The binder covers a patch of a HEPN domain-containing protein from Cytophagales, where a loop carrying tyrosine, aspartate and histidine lies beside a helical face with two phenylalanines and several charged side chains. The binder is an antibody Fv. All complexes here are modeled, and the binding outcomes are predictions drawn from them, not measurements.

Target: METLQINTTFDKGEEFLAVAHHALNYADQEDTAYMVCTNAKSALSNYLISFLDHYGERVYSEDPEVLLNQCRELSGNYFDLHIHELKRWQNGEIDASINLGKQVVFMAEFARELMVCELI

Starting antibody: VH: EVQLVESGGGLVQPGGSLRLSCAASGFDIDYYTMHWVRQAPGKGLEWVASINLEVDSTYYADSVKGRFTISADTSKNTAYLQMNSLRAEDTAVYYCARISLDAGRAFGYWGQGTLVTVSS VL: DIQMTQSPSSLSASVGDRVTITCRASQSVLSFLAWYQQKPGKAPKLLIYSASRLESGVPSRFSGSRSGTDFTLTISSLQPEDFATYYCQQTLLYPFTFGQGTKVEIK

Co-folded model of the target and the binder:
């Protein structure tokens, strides 16, 4: 019997996504943009880890790019997502922005919806 | 100011070939999935092909697989649709469209289209 | 492939009427459903994404909703500029299929 209380990666995703959504309500400030991006990225990673754990795949990293590549190996058609701006931010090439935050929130929401609806 | 301009349409005989171009400005084509969508006269929209240069993936409608090839030239910021073995049912206005990263992968940007007529 | 079935194929309505267009997916597309408006001789324009989210610059009289695999576009008070053909599209899985369209004519 599967225990939903013990799936801490999915529950962590829920917590981070809630913070990212809340921060979007204050979208005019640089600190707010950083909070959206940071929490959305953590939500995305946790949902992707939860997806990989569900399918018995070994997780090597919390880096969204590594996680997405693993997910694409399983279900490439679902995970045709774009991480270029996220990678640039992670590498220090660009600053956090609300637009980047919205992109990462979308990716996290997408991964979450796949997990909730068990489509794979 | 995202802009997409299609070109290369015209009259061609059945069995012939034609190459469509989609010149993009205001963004880098490397980082956004590009789509071709066609519309036969008086008919609805039909998705034709997509290219995601970020992960080197291409997708085709069954009706065009093996006959059409989507590609891109990043130095010219231009996507292409090479259409071979053309048939009368390929007669349509061909639109180039770009994905919206934060809008559920919807097509937020469209060109004005280029007409392809396949007729004896 | 996921088939998108729109209804009705056409309708006529008066300015001020509430208009409802439906789209059914042949299998679950989650919330990844877009609505487009196309006027004669023009490219399609995105109205609604993710089933119910309004694209920037689109009037608030447009709304979208989802119940399972059934999706609805509603125009709460039809305006003369809303004469157009409307398309749904699923954006979950390739091929990103469109519905066949609904032509809205103003009386």
């Amino acid at each position: 019997m599967e225990t939903l209380q013990i799936n801490t990666t999915f529950d962590k995703g829920e917590e981070f996504l809630a913070v990212a959504h809340h921060a979007l309500n204050y979208a005019d400030q640089e600190d707010t943009a950083y909070m959206v991006c940071t929490n959305a990225k953590s939500a995305l990673s946790n949902y992707l880890i939860s997806f990989l754990d569900h399918y018995g795949e070994r997780v090597y990293s919390e880096d969204p790019e590594v996680l997405l590549n693993q997910c694409r190996e399983l279900s490439g058609n679902y995970f045709d997502l774009h991480i270029h701006e996220l990678k640039r931010w992670q590498n220090g090439e660009i600053d956090a922005s609300i637009n980047l935050g919205k992109q990462v929130v979308f990716m996290a929401e997408f991964a979450r919806e796949l997990m909730v609806c068990e489509l794979i | 100011e995202v802009q997409l301009v299609e070109s290369g349409g015209g009259l061609v005989q059945p069995g012939g070939s034609l190459r469509l171009s989609c010149a993009a400005s205001g963004f880098d084509i490397d980082y956004y999935t590009m789509h071709w969508v066609r519309q036969a006269p008086g008919k609805g929209l039909e998705w034709v092909a997509s290219i995601n240069l970020e992960v080197d993936s291409t997708y085709y409608a069954d009706s065009v697989k093996g006959r059409f090839t989507i590609s891109a030239d990043t130095s010219k910021n231009t996507a292409y649709l090479q259409m071979n073995s053309l048939r009368a049912e390929d007669t349509a206005v061909y639109y180039c469209a770009r994905i919206s990263l934060d809008a559920g992968r919807a097509f937020g940007y469209w060109g004005q289209g280029t007409l392809v007529t396949v007729s004896s | 492939d996921i088939q998108m079935t729109q209804s009705p194929s056409s309708l006529s309505a008066s300015v001020g009427d509430r208009v409802t267009i439906t789209c059914r997916a042949s299998q679950s597309v989650l919330s990844f459903l877009a609505w487009y408006q196309q006027k004669p001789g023009k490219a399609p324009k995105l109205l609604i994404y993710s089933a119910s989210r309004l694209e920037s610059g689109v009037p608030s009289r447009f709304s979208g909703s989802r119940s399972g695999t059934d999706f609805t576009l509603t125009i709460s008070s039809l305006q003369p500029e809303d004469f157009a053909t409307y398309y749904c599209q699923q954006t979950l899985l390739y091929p990103f299929t469109f519905g066949q369209g609904t032509k809205v004519e103003i009386k």

Numbering is sequential along each chain. Antibody residues are always marked heavy or light; unmarked residues are the target's. Each step mutates the reference, the best design so far.

## Step 1

Predicted affinity for the heavy D102E + light L93S variant goes up. In CDR-H3, heavy Asp102 rests against Lys102 and Gln103, whereas the longer glutamate only grazes them and Asn99. In CDR-L3, light Ser93 keeps the leucine's contact with Tyr78 but loses Asn77. Heavy Val55 picks up Arg72. These contacts do not clearly explain the gain. Both mutations enter the reference.

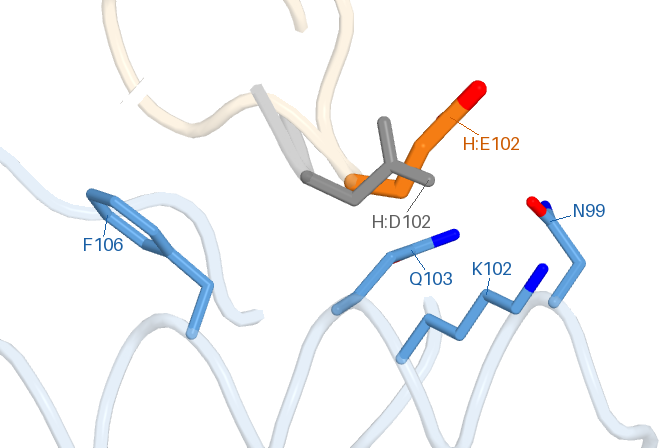
Heavy D102E near Asn99, Lys102, Gln103 and Phe106, with the old side chain gray, the new one orange and target residues blue. Only one of the repeated predictions is pictured each time, with dashes for its possible hydrogen bonds; the discussion ignores those that don't recur across predictions.

## Step 2

Computed affinity after heavy I99L + light S31H: about unchanged. Heavy Leu99, in CDR-H3, meets His82 as isoleucine does. In CDR-L1, light His31 replaces serine's hydrogen bonds to Glu113 with simple packing, and light Arg53 loses its salt bridge to Glu109. Those polar links appear dispensable here. The reference stays.

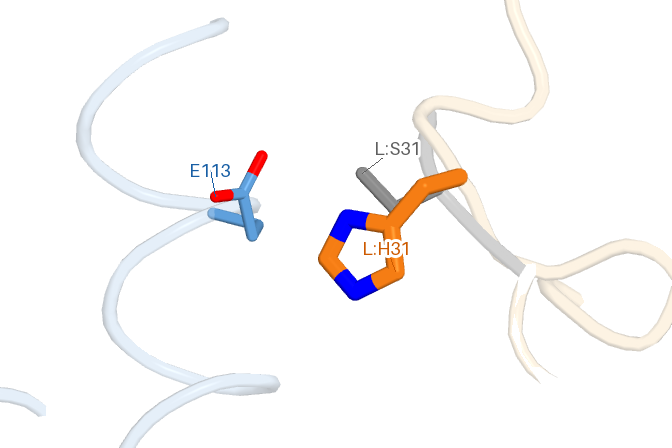
Light S31H beside Glu113.

## Step 3

Modeled affinity after light L30S + F96W stands above that of the reference. Light Leu30 lies against Glu113, Leu114, Cys117 and Leu119; serine instead hydrogen-bonds to Glu113, while light Ser31 lets go of it. Light Leu92 gains Leu119, and heavy Glu102 gains Lys102. Neither side chain at light 96, in CDR-L3, makes steady target contact, though an indirect effect is possible. Both mutations carry forward.

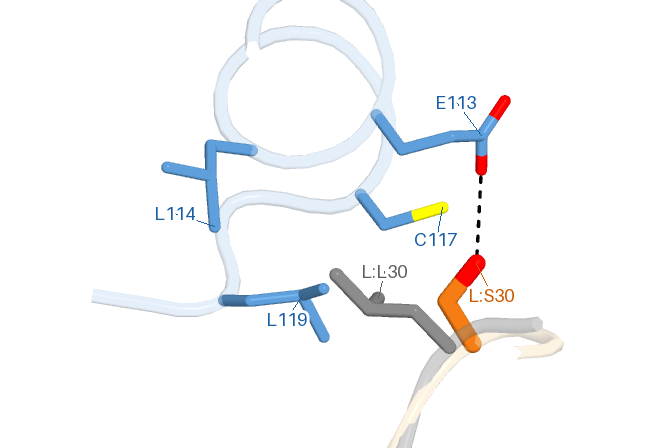
Light L30S with Glu113, Leu114, Cys117 and Leu119.

## Step 4

Under light L92A + S93D, the interface is predicted to become much weaker. Light Leu92 spans Tyr78, Phe110 and Leu119; alanine just brushes the last two. Light Asp93 loses Tyr78, and hydrogen bonds from heavy Arg105 and light Tyr94 to the target loop's backbone disappear. Lost hydrophobic cover is a plausible cause, as is the added charge. Neither mutation is kept.

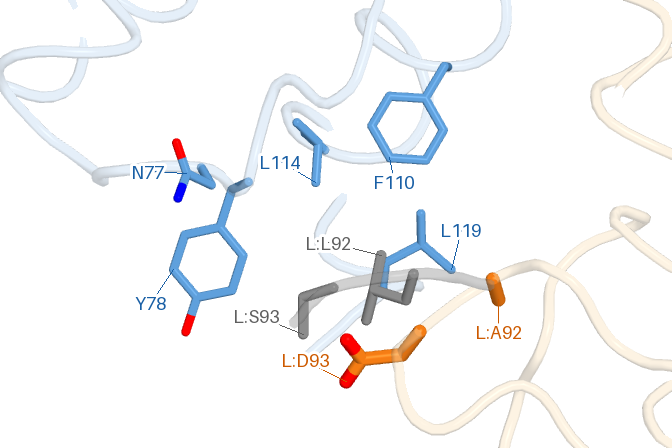
Light L92A + S93D with Asn77, Tyr78, Phe110, Leu114 and Leu119.

## Step 5

Predicted affinity for the heavy E54D + G104F variant goes down sharply. In the reference, heavy Glu54 (CDR-H2) skims His82, Ile83 and His84, and heavy Gly104 (CDR-H3) skims Phe106. The variant cannot be placed reliably, so its contacts are unknown. Shorter reach or added bulk could be responsible. The reference stays.

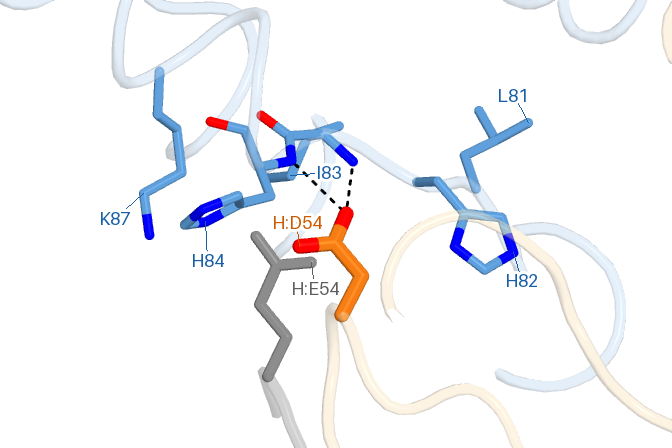
Heavy E54D with Leu81, His82, Ile83, His84 and Lys87.

## Step 6

Expected affinity after heavy G104S + light S30N: reduced. Heavy Ser104 makes no steady target contact. Light Asn30 bonds to the backbone of Glu113 and touches Cys117, but light Leu92 loses Phe110 and Leu119, and heavy Leu101 loses His82. The lost packing may outweigh the new contacts. Both mutations are dropped.

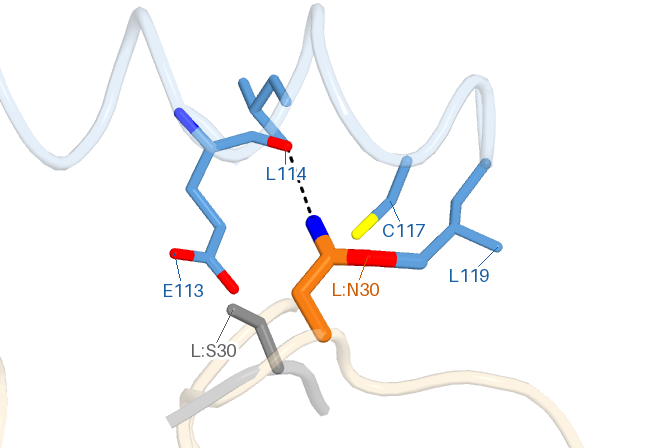
Light S30N with Glu113, Leu114, Cys117 and Leu119.

## Step 7

Predicted affinity after heavy I99D + light V29I stands above that of the reference. Where isoleucine only leans on His82, heavy Asp99 hydrogen-bonds to it, despite the like charge of nearby Asp80. Light Ile29 in CDR-L1 grazes Leu119, where valine has no steady contact. Heavy Glu54 settles on His82 and bonds to the Ile83 backbone, and heavy Tyr59 reaches Asp80. A better-anchored target loop may explain the gain. This pair joins the reference.

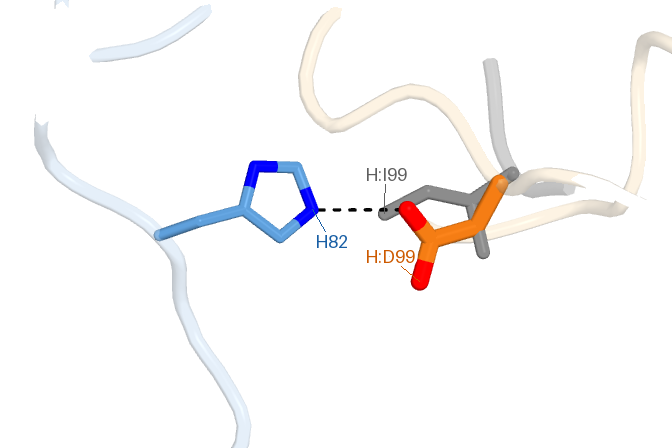
Heavy I99D beside His82.

## Step 8

Under heavy E102R + light S30Y, the modeled interface becomes much weaker. Heavy Arg102 shifts from Gln103 to Lys102, bringing positive charges together. Light Tyr30 covers Glu113 and Cys117 but forfeits serine's hydrogen bond, while light Phe32 and light Leu92 both lose Leu119. Repulsion and crowding are both plausible causes. The reference stays.

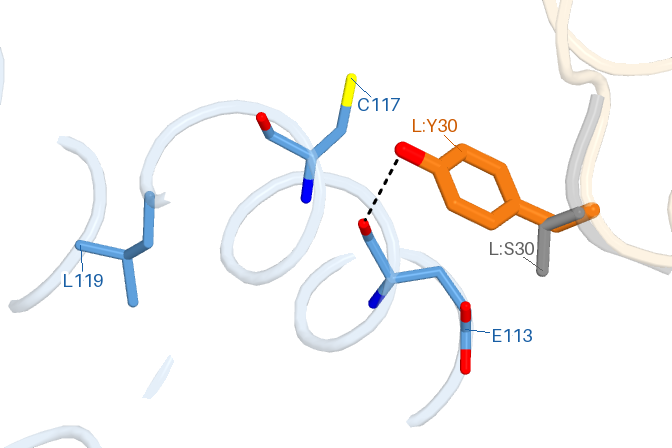
Light S30Y with Glu113, Cys117 and Leu119.

## Step 9

Predicted affinity for the heavy R105Y + light S93R variant goes down. Heavy Arg105, in CDR-H3, bonds to the backbone at Tyr78 and Asp80 while lying across Leu81, Phe106 and Phe110. Tyrosine bonds to the His82 backbone instead and loses Phe110; heavy Leu101 loses Leu81 and Phe106. Light Arg93 adds a hydrogen bond to Tyr78, apparently too little to compensate. Neither mutation is kept.

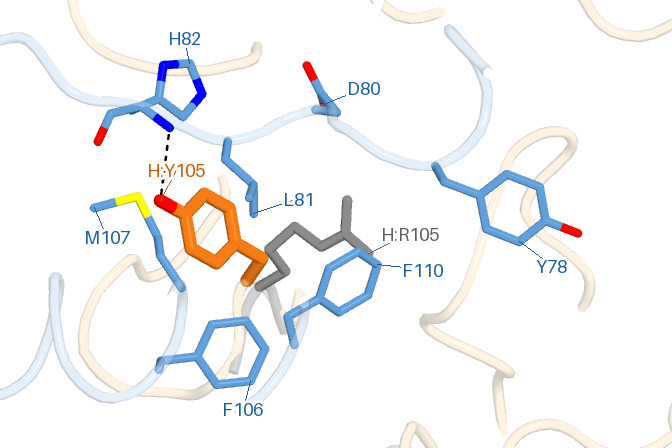
Heavy R105Y with Tyr78, Asp80, Leu81, His82, Phe106, Met107 and Phe110.

## Step 10

Computed affinity after heavy N52S + D99L: greatly reduced. Heavy Asn52, in CDR-H2, hydrogen-bonds to Asp80, which the shorter serine hardly reaches. Heavy Leu99 loses aspartate's bond to His82, and heavy Glu54 slips from His82 and the Ile83 backbone. Removing two polar anchors probably loosens the hold on this loop. The reference stays.

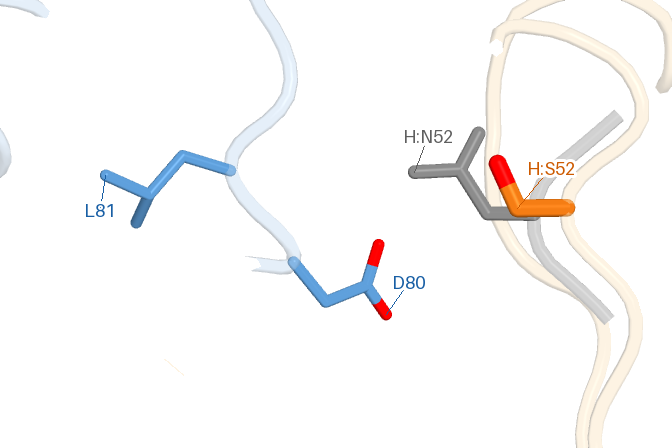
Heavy N52S with Asp80 and Leu81.

## Step 11

Expected affinity after heavy E54V + L101S stands below that of the reference. Valine cannot reproduce heavy Glu54's bonds to the Ile83 and His84 backbone and loses steady contact. Heavy Leu101, in CDR-H3, touches Leu81, His82, Gln103, Phe106 and Met107; serine retains only Gln103, leaving that largely hydrophobic patch less covered. Either loss could matter, and both mutations are dropped.

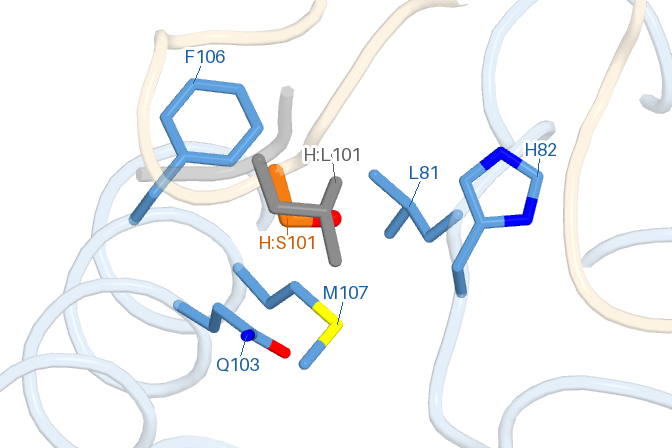
Heavy L101S with Leu81, His82, Gln103, Phe106 and Met107.

## Step 12

Under heavy G104E + light S30N, the interface is expected to become weaker. Heavy Glu104 gains packing on Phe106 but brings negative charge near Glu109. Light Asn30 hydrogen-bonds to Glu113, as serine does. Repulsion may contribute, but light S30N also appears in step 6, so heavy 104 cannot be singled out. The reference stays.

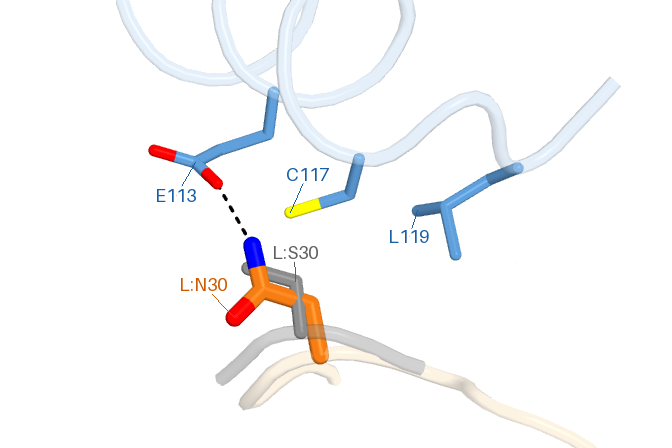
Light S30N with Glu113, Cys117 and Leu119.

## Step 13

Predicted affinity for the heavy D99L + E102D variant goes down. Heavy Asp102 keeps glutamate's contact with Gln103, but heavy Leu99 again loses His82. Heavy Glu54 gives up its backbone bonds for a salt bridge with Lys87. The echo of step 10 suggests that heavy Asp99 helps seat its neighbors. Neither mutation is kept.

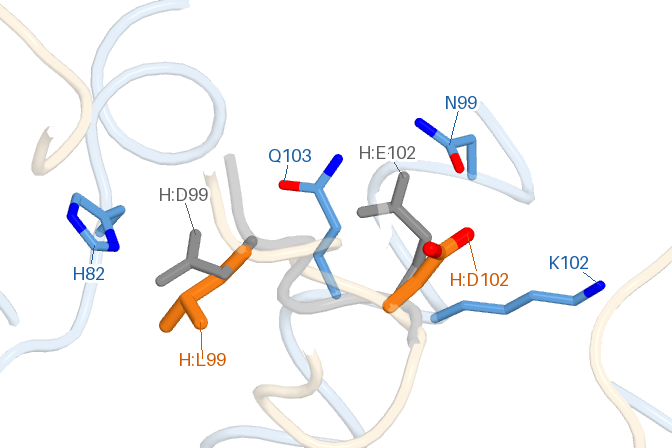
Heavy D99L + E102D with His82, Asn99, Lys102 and Gln103.

## Step 14

Modeled affinity after heavy Y31F + E54I: greatly reduced. Heavy Tyr31, in CDR-H1, rests on His84; phenylalanine merely grazes His82. Heavy Ile54 has no carboxylate to accept backbone hydrogen bonds and only brushes the histidines. Heavy Thr33 and heavy Tyr59 also lose packing on Asp80, suggesting a broadly loosened grip. The reference stays.

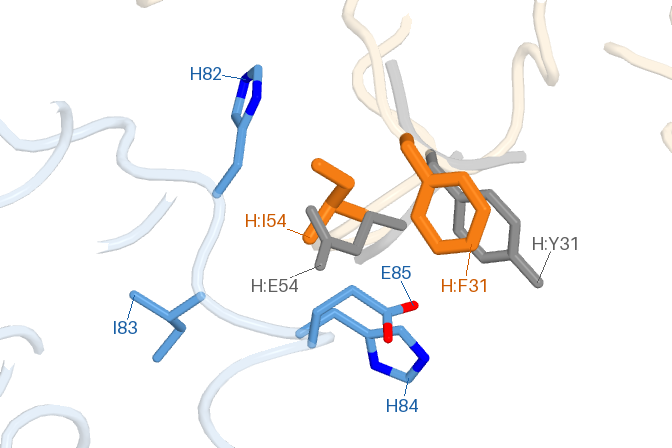
Heavy Y31F + E54I with His82, Ile83, His84 and Glu85, the old binder overlaid on the new pose.

## What the target asks for

The best design comes from step 7 and carries heavy I99D + D102E and light V29I + L30S + L93S + F96W. It is predicted to bind far better than the start, with a confidently modeled interface.

Final antibody: VH: EVQLVESGGGLVQPGGSLRLSCAASGFDIDYYTMHWVRQAPGKGLEWVASINLEVDSTYYADSVKGRFTISADTSKNTAYLQMNSLRAEDTAVYYCARDSLEAGRAFGYWGQGTLVTVSS VL: DIQMTQSPSSLSASVGDRVTITCRASQSISSFLAWYQQKPGKAPKLLIYSASRLESGVPSRFSGSRSGTDFTLTISSLQPEDFATYYCQQTLSYPWTFGQGTKVEIK

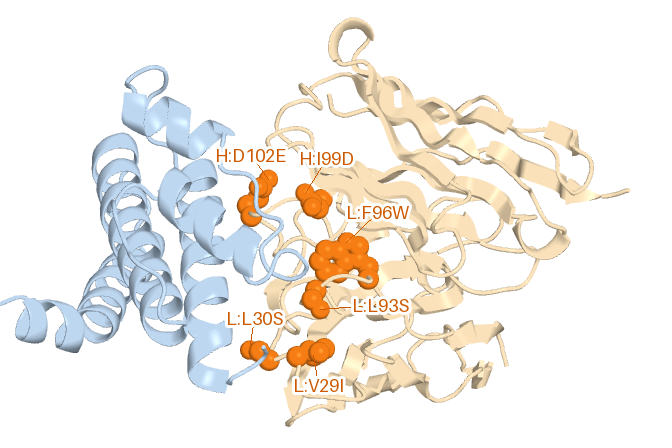
The final complex, target pale blue and binder pale orange, with side chains that differ from the start as orange spheres.

Because mutations come in pairs, preferences at single positions remain inferences. Along the stretch from Asn77 to His84, the predictions favor polar partners with enough reach: heavy Asn52 for Asp80, heavy Asp99 for His82, and heavy Glu54 and heavy Arg105 for the backbone, with heavy Tyr31 resting on His84.

Over Tyr78, Leu81, Phe106, Met107, Phe110 and Leu119, they favor substantial hydrophobic side chains, supplied by heavy Leu101, light Leu92 and light Phe32. At the edges they favor serine at light 30 and light 93, glycine at heavy 104 and glutamate at heavy 102.

They disfavor shrinking those leucines, replacing the polar anchors with hydrophobic residues, enlarging light 30, and placing like charges beside Lys102 or Glu109.